# A minibinder against a Bacillota 4Fe-4S ferredoxin-type domain-containing protein

Target sequence: MTKINAKGFLFNVDRCIGCHSCVLACKNENKTAAAVSWRRVTDNGGEGRYLSISCNHCSSPECFRVCPEHAYIKRRDGIVLIDSNRCAGCQTCVGACPYKAPQFDHAANRTGKCNYCIDRQKAGLLPACVTACPTGALQVHDFNKYGEKGTVPTVEGFPDIRLTKPSIRFYPPKEKKRYWINN

Starting binder sequence: QYRYDEKLEKDPRIAKAQRDGFKRLLEELESEEELREMLKELEEKKKEIPSAIIRYFIEEIRRILEQ

Predicted starting complex, target first:
């Protein structure tokens, strides 16, 4: 059987420095409004460990399931896209996504989210967020080529993965990072 | 084979965010081993795509390790 989630992200919490360059690059690439960010960086509970989270192109996407206008498409390579022309602005998907990946743009009265920069990649460029990451903490991952060896499905502070089965893997966090945080 | 993205790489807001984050990282690292592991990972990323900021980070880490 062909795997549904062939493409996604690989993230190293020990290498994310919280710089937000991935956020800025994504906003510039996708021309999002000032209040709209499709990729966001969070301080994992004040422990000094950051997460950069966008749409995770899930194998069981809640956004797809709940959209009354059927605006979402799950591609054969696993990428989940939204057709903004079909979006009615109801925001049901915003509330349904554990990662808050769909973001409502009040000026456009439409919802958008990470599209895996598929047009950039067709032009030979990496996703903007990956390109902007100065430490390699955020990477693209092709499950058909590299599998899941040496990675874990979640980390502390990442939303529950069981509902949607997100297309993201993590390097195993190092134990000494816990002592990095002021406690 | 990925292309170099000159426009993104030369964006001054992105460059400032990257450099400021790197300075914080260097202040927070506890061991030479962490620097060497980061260097190894950056060298691997450099093989995938040319990047001015990655090259800058590599050179800064090497300078620190030689002290």
């Amino acid at each position: 059987m062909t795997k549904i989630n062939a493409k996604g992200f690989l993230f190293n919490v020990d290498r994310c420095i919280g710089c937000h360059s991935c956020v800025l690059a994504c906003k510039n690439e996708n021309k999002t409004a000032a209040a709209v960010s499709w990729r966001r960086v969070t301080d994992n509970g004040g422990e000094g460990r950051y997460l950069s989270i966008s749409c995770n192109h899930c194998s069981s996407p809640e956004c797809f399931r709940v959209c009354p206008e059927h605006a979402y498409i799950k591609r054969r390579d696993g990428i989940v896209l939204i057709d903004s022309n079909r979006c009615a602005g109801c925001q049901t998907c915003v509330g349904a996504c554990p990662y808050k990946a769909p973001q409502f743009d009040h000026a456009a009265n439409r919802t958008g989210k990470c599209n895996y920069c598929i047009d950039r990649q067709k032009a030979g460029l990496l996703p903007a967020c990956v390109t902007a990451c100065p430490t390699g903490a955020l990477q693209v991952h092709d499950f058909n080529k590299y599998g899941e060896k040496g990675t874990v499905p979640t980390v502390e502070g990442f939303p529950d993965i069981r509902l949607t089965k997100p297309s993201i893997r993590f390097y195993p966090p190092k134990e000494k990072k816990r002592y990095w945080i002021n406690n | 084979q990925y292309r170099y993205d000159e426009k993104l790489e030369k964006d001054p807001r992105i460059a400032k965010a990257q450099r400021d984050g790197f300075k914080r990282l260097l202040e927070e690292l506890e061991s030479e081993e962490e620097l060497r592991e980061m260097l190894k990972e950056l060298e691997e990323k450099k093989k995938e795509i040319p990047s001015a900021i990655i090259r800058y980070f590599i050179e800064e880490i090497r300078r620190i390790l030689e002290q």

All structures and binding outcomes here are computer predictions rather than measurements.

## The binder's helices at target S21, A132 and I17

Step 1. Against the starting design, the A17L/I54R variant wins on predicted affinity. In binder helix 2, A17 touches only target S21, while the longer leucine also reaches target L24, plausibly burying more nonpolar surface. In helix 4, I54 grazes target P134 and R54 finds no lasting partner. Leucine offers the simpler explanation, though neither substitution is tested alone. This variant becomes the template, the design on which further steps build.

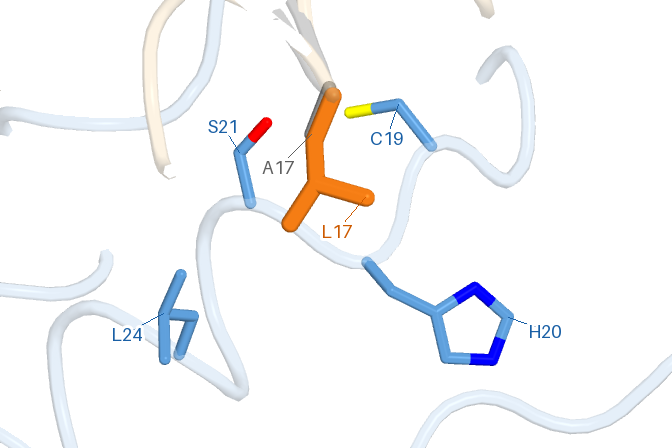
A17L beside target C19, H20, S21 and L24, with the old side chain gray, the new one orange and target residues blue. The close-ups each come from a single predicted structure, whose polar contacts are dashed; only those that persist from model to model count as bonds in the text.

Step 2. When you put L8A/Q18E into the binder, predicted affinity falls sharply, and no reliable pose emerges. In the template, L8 of helix 1 rests on target A128, T131 and A132. Binder Q18, in helix 2, lies against target S21 and P134 and hydrogen-bonds to the A132 backbone. Alanine offers less nonpolar surface and glutamate lacks the amide's hydrogen-bond donor, so either could be responsible.

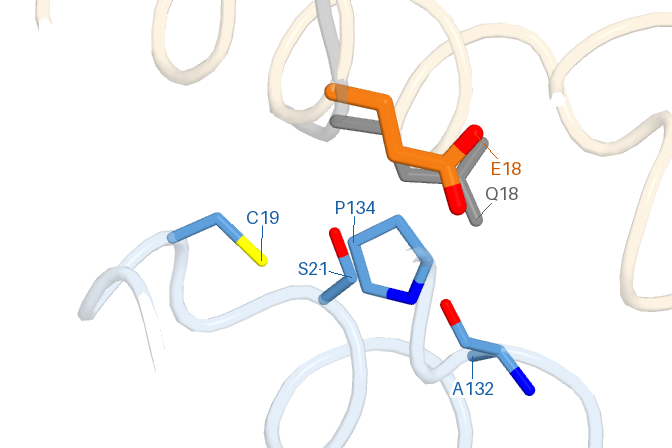
Q18E overlaid on the template's pose, with target C19, S21, A132 and P134.

Step 3. Variant L25A/E41A behaves as a severely compromised binder in the prediction, with no trustworthy placement. Binder L25 in helix 2 normally meets target I17, and E41 in helix 3 forms a salt bridge with target R15. Two alanines presumably leave this target loop with too little to hold.

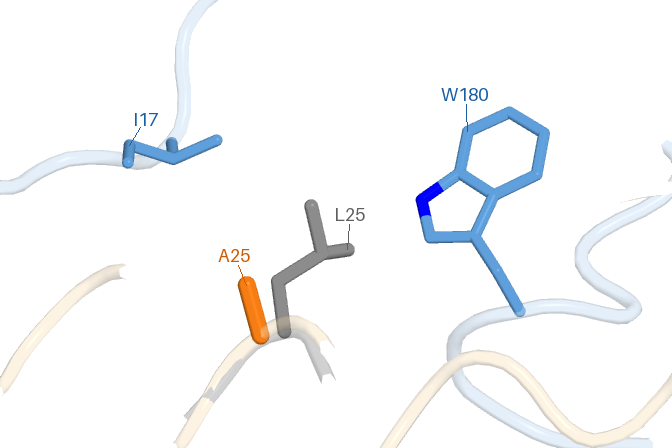
L25A overlaid on the template's pose, with target I17 and W180.

## The N-terminal loop and the surface around target P134

Step 4. Y2F/Y4I on the binder: predicted binding is down relative to the template. Binder Y2 hydrogen-bonds to target Q121 and lies on L125 and L126, while binder Y4 only brushes L125. Neither replacement keeps a steady contact. The pose shifts, and binder D5 and D11 lose their contacts with target L125 and N28, respectively. The missing Y2 hydroxyl may matter, as may the loss of the ring at position 4.

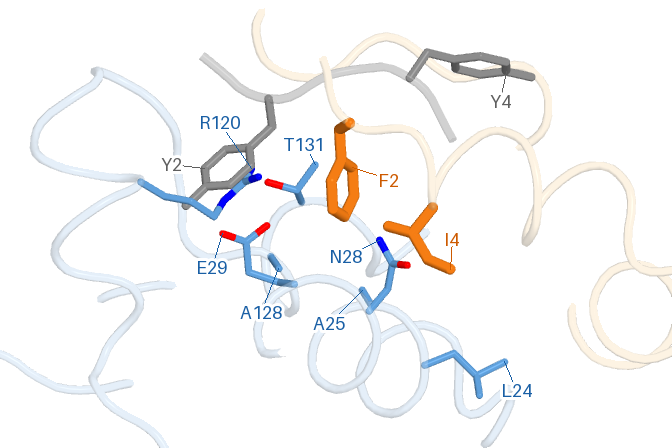
Y2F/Y4I with the old binder overlaid on the new pose, showing target L24, A25, N28, E29, R120, A128 and T131.

Step 5. With R3E/E41R in place, modelled binding is far weaker than for the template, and the pose is uncertain. Binder R3 hydrogen-bonds to the target A123 backbone, pairs backbone to backbone with G124, and rests on G124 and L125. Glutamate cannot supply arginine's donors, and E41R puts a positive charge where the binder paired with target R15. Both charge reversals could contribute.

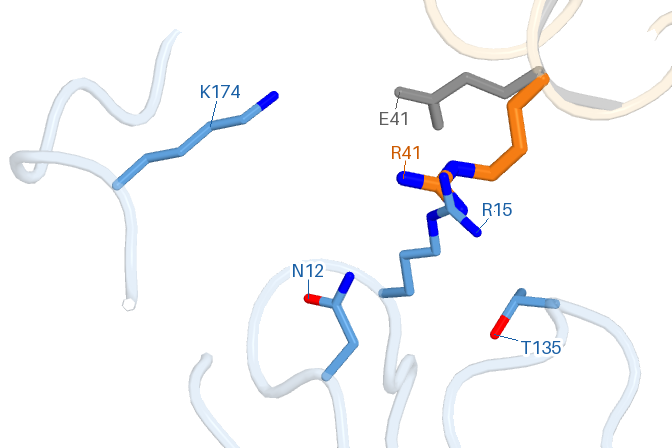
E41R overlaid on the template's pose, with target N12, R15, T135 and K174.

Step 6. Note on R3L/F57R: predicted binding goes down steeply, leaving no dependable pose. Leucine at binder position 3 has no polar group to offer the target A123 backbone. In helix 4, arginine replaces a ring that sits on target P134, and a charged side chain probably suits that nonpolar surface less well.

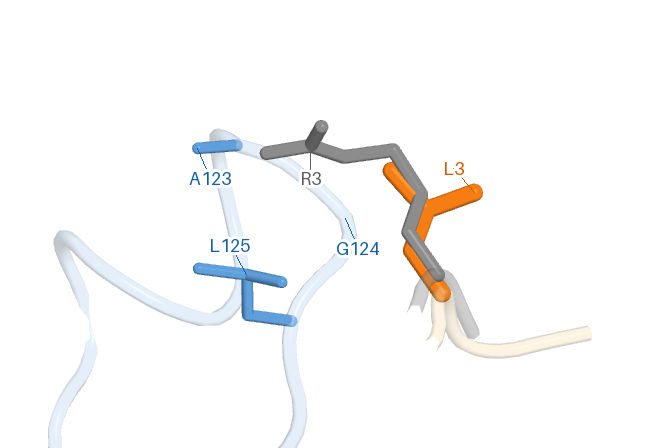
R3L beside target A123, G124 and L125.

Step 7. Against the template, the R3N/I53W variant loses heavily on predicted affinity and cannot be placed with confidence. Asparagine can donate hydrogen bonds but may be too short to stand in for binder R3. Binder I53 also contacts target P134 from helix 4, where tryptophan may be too bulky.

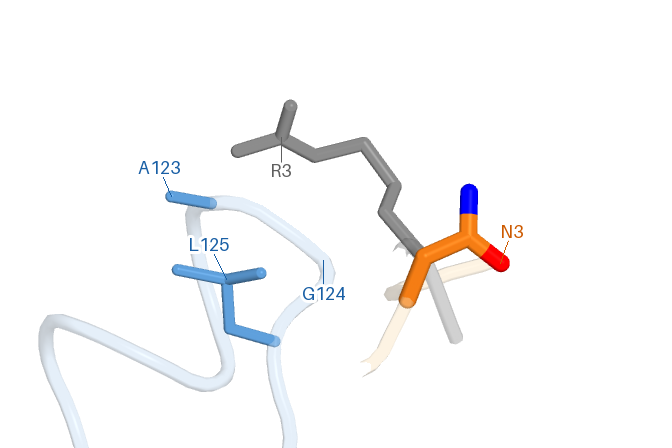
R3N overlaid on the template's pose, with target A123, G124 and L125.

Step 8. When you put E28M/F57N into the binder, computed affinity plunges, again without a reliable pose. Binder E28 in helix 2 has no steady target partner, so suspicion falls on losing the F57 ring from target P134. That fits step 6, though an effect of the methionine cannot be excluded.

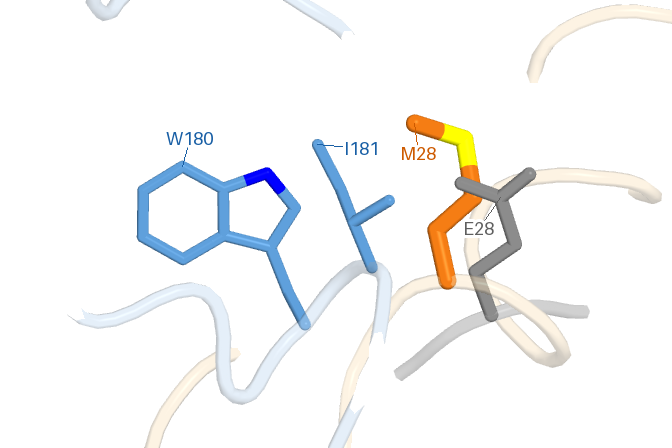
E28M overlaid on the template's pose, with target W180 and I181.

Step 9. Variant R3T/L17W is predicted to be a much poorer binder, with no settled position on the target. Threonine lacks the reach of binder R3, and tryptophan may overfill the space that binder L17 occupies against target S21 and L24. Each R3 replacement has come with a large drop, but always alongside another interface substitution, so its own share is unknown.

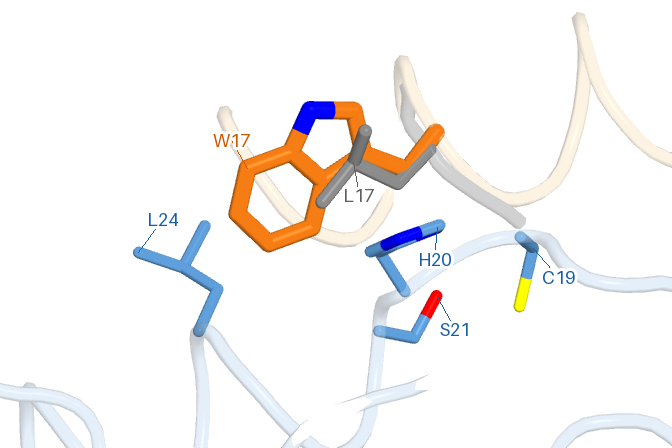
L17W overlaid on the template's pose, with target C19, H20, S21 and L24.

## Helices 2 and 3 at target L24, N28 and R15

Step 10. R13L/E37M on the binder: predicted binding is about level with the template. Binder R13 in helix 2 leans on target L24, which leucine only skims. Methionine gives up the salt bridge from binder E37 in helix 3 to target K174, and binder D11 loses its hydrogen bond to target N28. These contacts appear dispensable here, unless opposing effects cancel. The template stays unchanged.

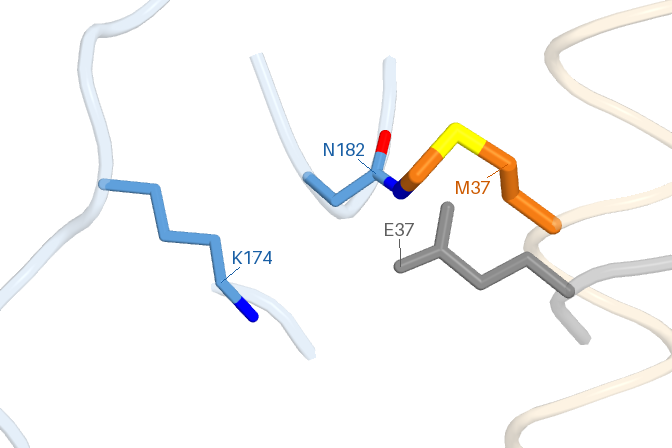
E37M beside target K174 and N182.

Step 11. With D11L/I14M in place, binding is expected to be far weaker than for the template, and no credible pose remains. Binder D11, in a loop, bonds to target N28, while I14 in helix 2 fits against target L24 and A25. Step 10 sheds the N28 bond without evident cost, so the cause may lie in methionine's different shape, or in the loop's own need for aspartate.

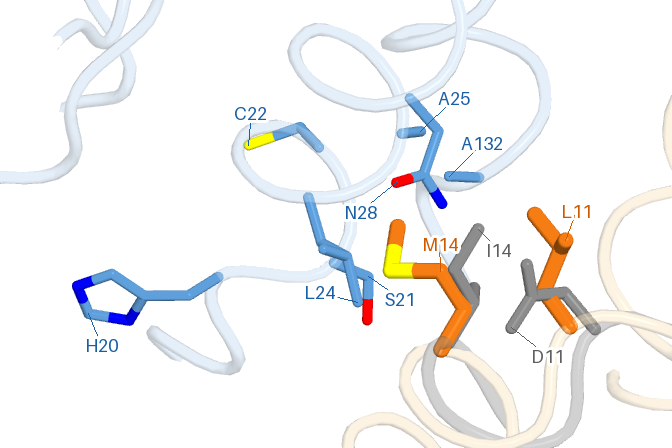
D11L/I14M overlaid on the template's pose, with target H20, S21, C22, L24, A25, N28 and A132.

Step 12. Note on L25R/K45T: predicted binding goes up. Binder R25 keeps leucine's contact with target I17 and adds hydrogen bonds to the backbones of C16 and G48, a natural use for a long chain tipped with donors. In helix 3, binder K45 sits close to the like charge of target R15, whereas neutral T45 nestles against it. Either change could help, even though binder E41 loses its salt bridge to R15. This variant is the new template.

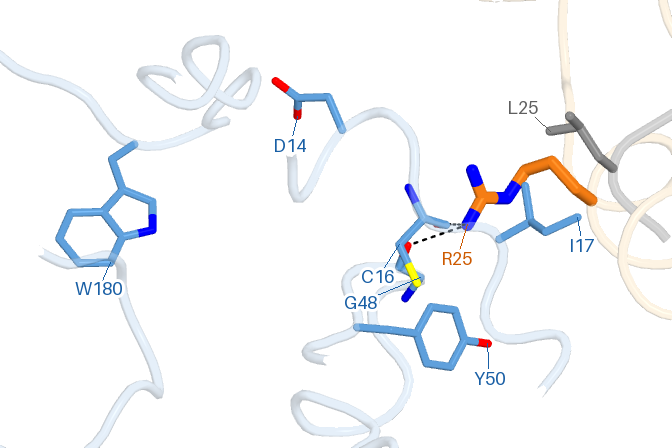
L25R beside target D14, C16, I17, G48, Y50 and W180.

Step 13. Against the template, the E41R/T45K variant loses on predicted affinity. Binder E41 now pairs with target K174, and arginine trades that salt bridge for a position near the positive charges of both K174 and R15. Restored K45 lacks threonine's contact with R15, and binder F57 loses a contact with target I17. Repulsion between helix 3 and this basic patch is a likely cause.

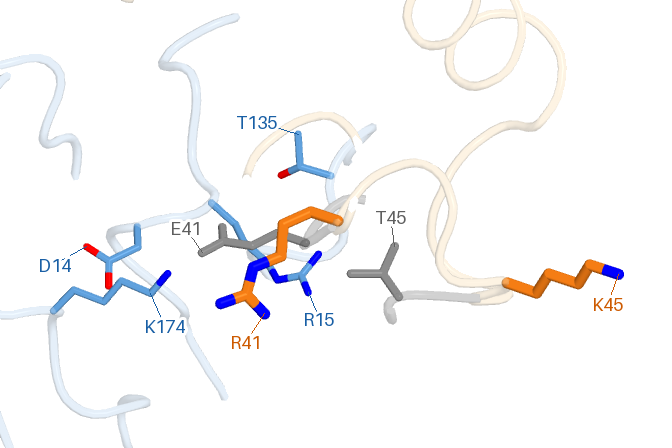
E41R/T45K beside target D14, R15, T135 and K174.

## Polar contacts at target R120, A132 and N28

Step 14. When you put D5Q/E44L into the binder, predicted affinity drops steeply and the binder adopts a different pose. Binder D5, in the N-terminal loop, forms a salt bridge with target R120 and touches L125; neutral glutamine does neither. Position 44 in helix 3 has no steady contact before or after, which points to the lost aspartate without proving it.

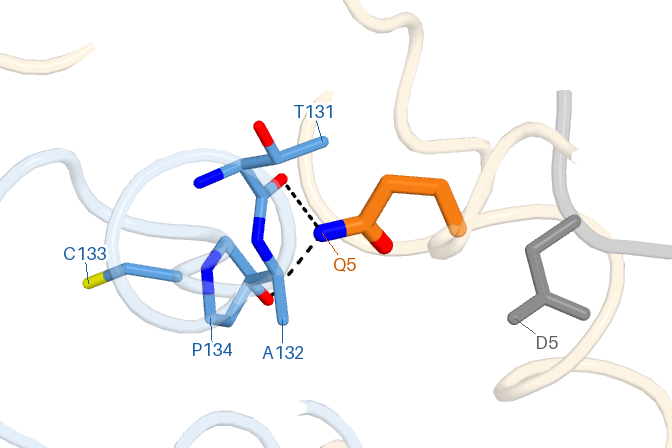
D5Q with the old binder overlaid on the new pose, showing target T131, A132, C133 and P134.

Step 15. Variant Q18V/F22W behaves as a much weaker binder in the model. Binder V18 retains target P134 but loses S21 and the hydrogen bond to A132. Nearby in helix 2, W22 engages target I17 and T135, whereas F22 only grazes I17. The pose shifts: binder R25 swaps its bond to target G48 for one to D14, and the binder's D5 and E37 let go of target L125 and K174, respectively. As in step 2, the missing amide may be costly, though tryptophan could also displace the helix.

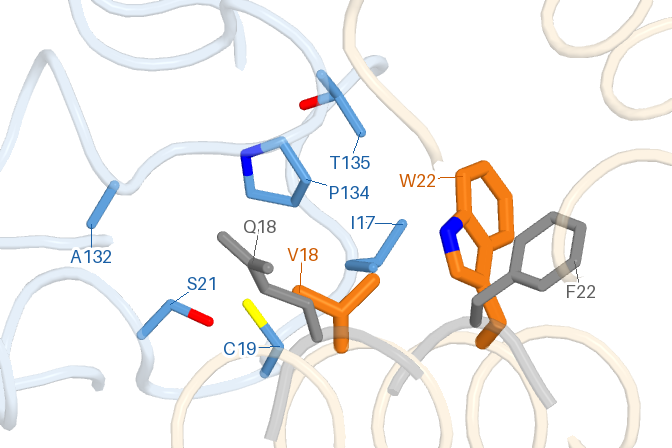
Q18V/F22W beside target I17, C19, S21, A132, P134 and T135.

Step 16. R13A/K46E on the binder: predicted binding is up on the template. Binder R13 by now only brushes target L24 and N28, and alanine still grazes L24. Position 46 in helix 3 has no steady contact as either residue. Elsewhere, binder R54 gains hydrogen bonds to the target backbone at C133 and P134, while binder F57 leaves target I17. The substituted residues' own contacts do not explain the gain, which may be indirect. Both substitutions are kept.

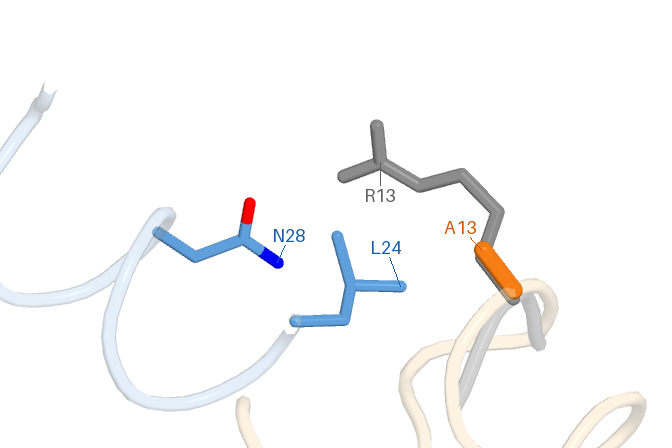
R13A beside target L24 and N28.

## What the target asks of a binder

The best design carries R13A/L17 in helix 2, with the full set of changes from the start being R13A/A17L/L25R/K45T/K46E/I54R. It has a confidently modelled interface and is predicted to bind far better than the starting design.

Final binder sequence: QYRYDEKLEKDPAIAKLQRDGFKRRLEELESEEELREMLKELEETEKEIPSAIRRYFIEEIRRILEQ

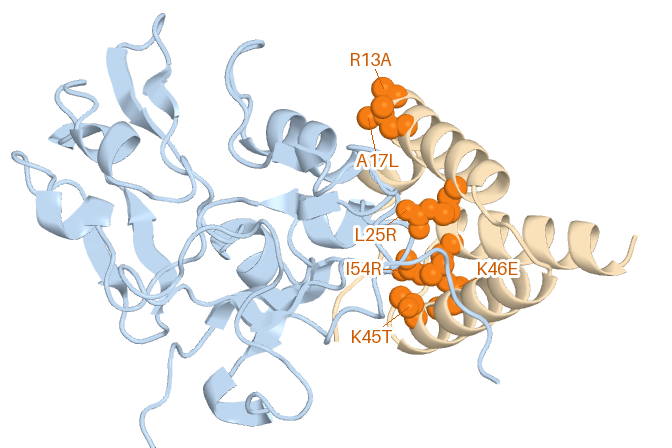
The final complex, with the target pale blue, the binder pale orange and side chains that differ from the start as orange spheres.

Because substitutions come in pairs, the preferences at single positions are inferences. The predictions favor well-fitted nonpolar side chains: binder L8 on target A128, T131 and A132, binder I14 and L17 around target L24, and binder I53 and F57 on target P134. They also favor hydrogen bonds to the target's backbone, from binder R3 to A123, Q18 to A132, R25 to C16 and G48, and R54 to C133 and P134.

In the N-terminal loop, the predictions favor keeping binder Y2 against target L125 and L126 and acidic D5 opposite target R120. Facing target R15 and K174, helix 3 fares best with glutamate at 41 and a small neutral residue at 45, while binder position 13 tolerates a small side chain. The changes to avoid, on these predictions, are positive charge beside that basic patch, polar replacements for binder F57, loss of the Q18 amide, and tryptophan at binder positions 17, 22 or 53.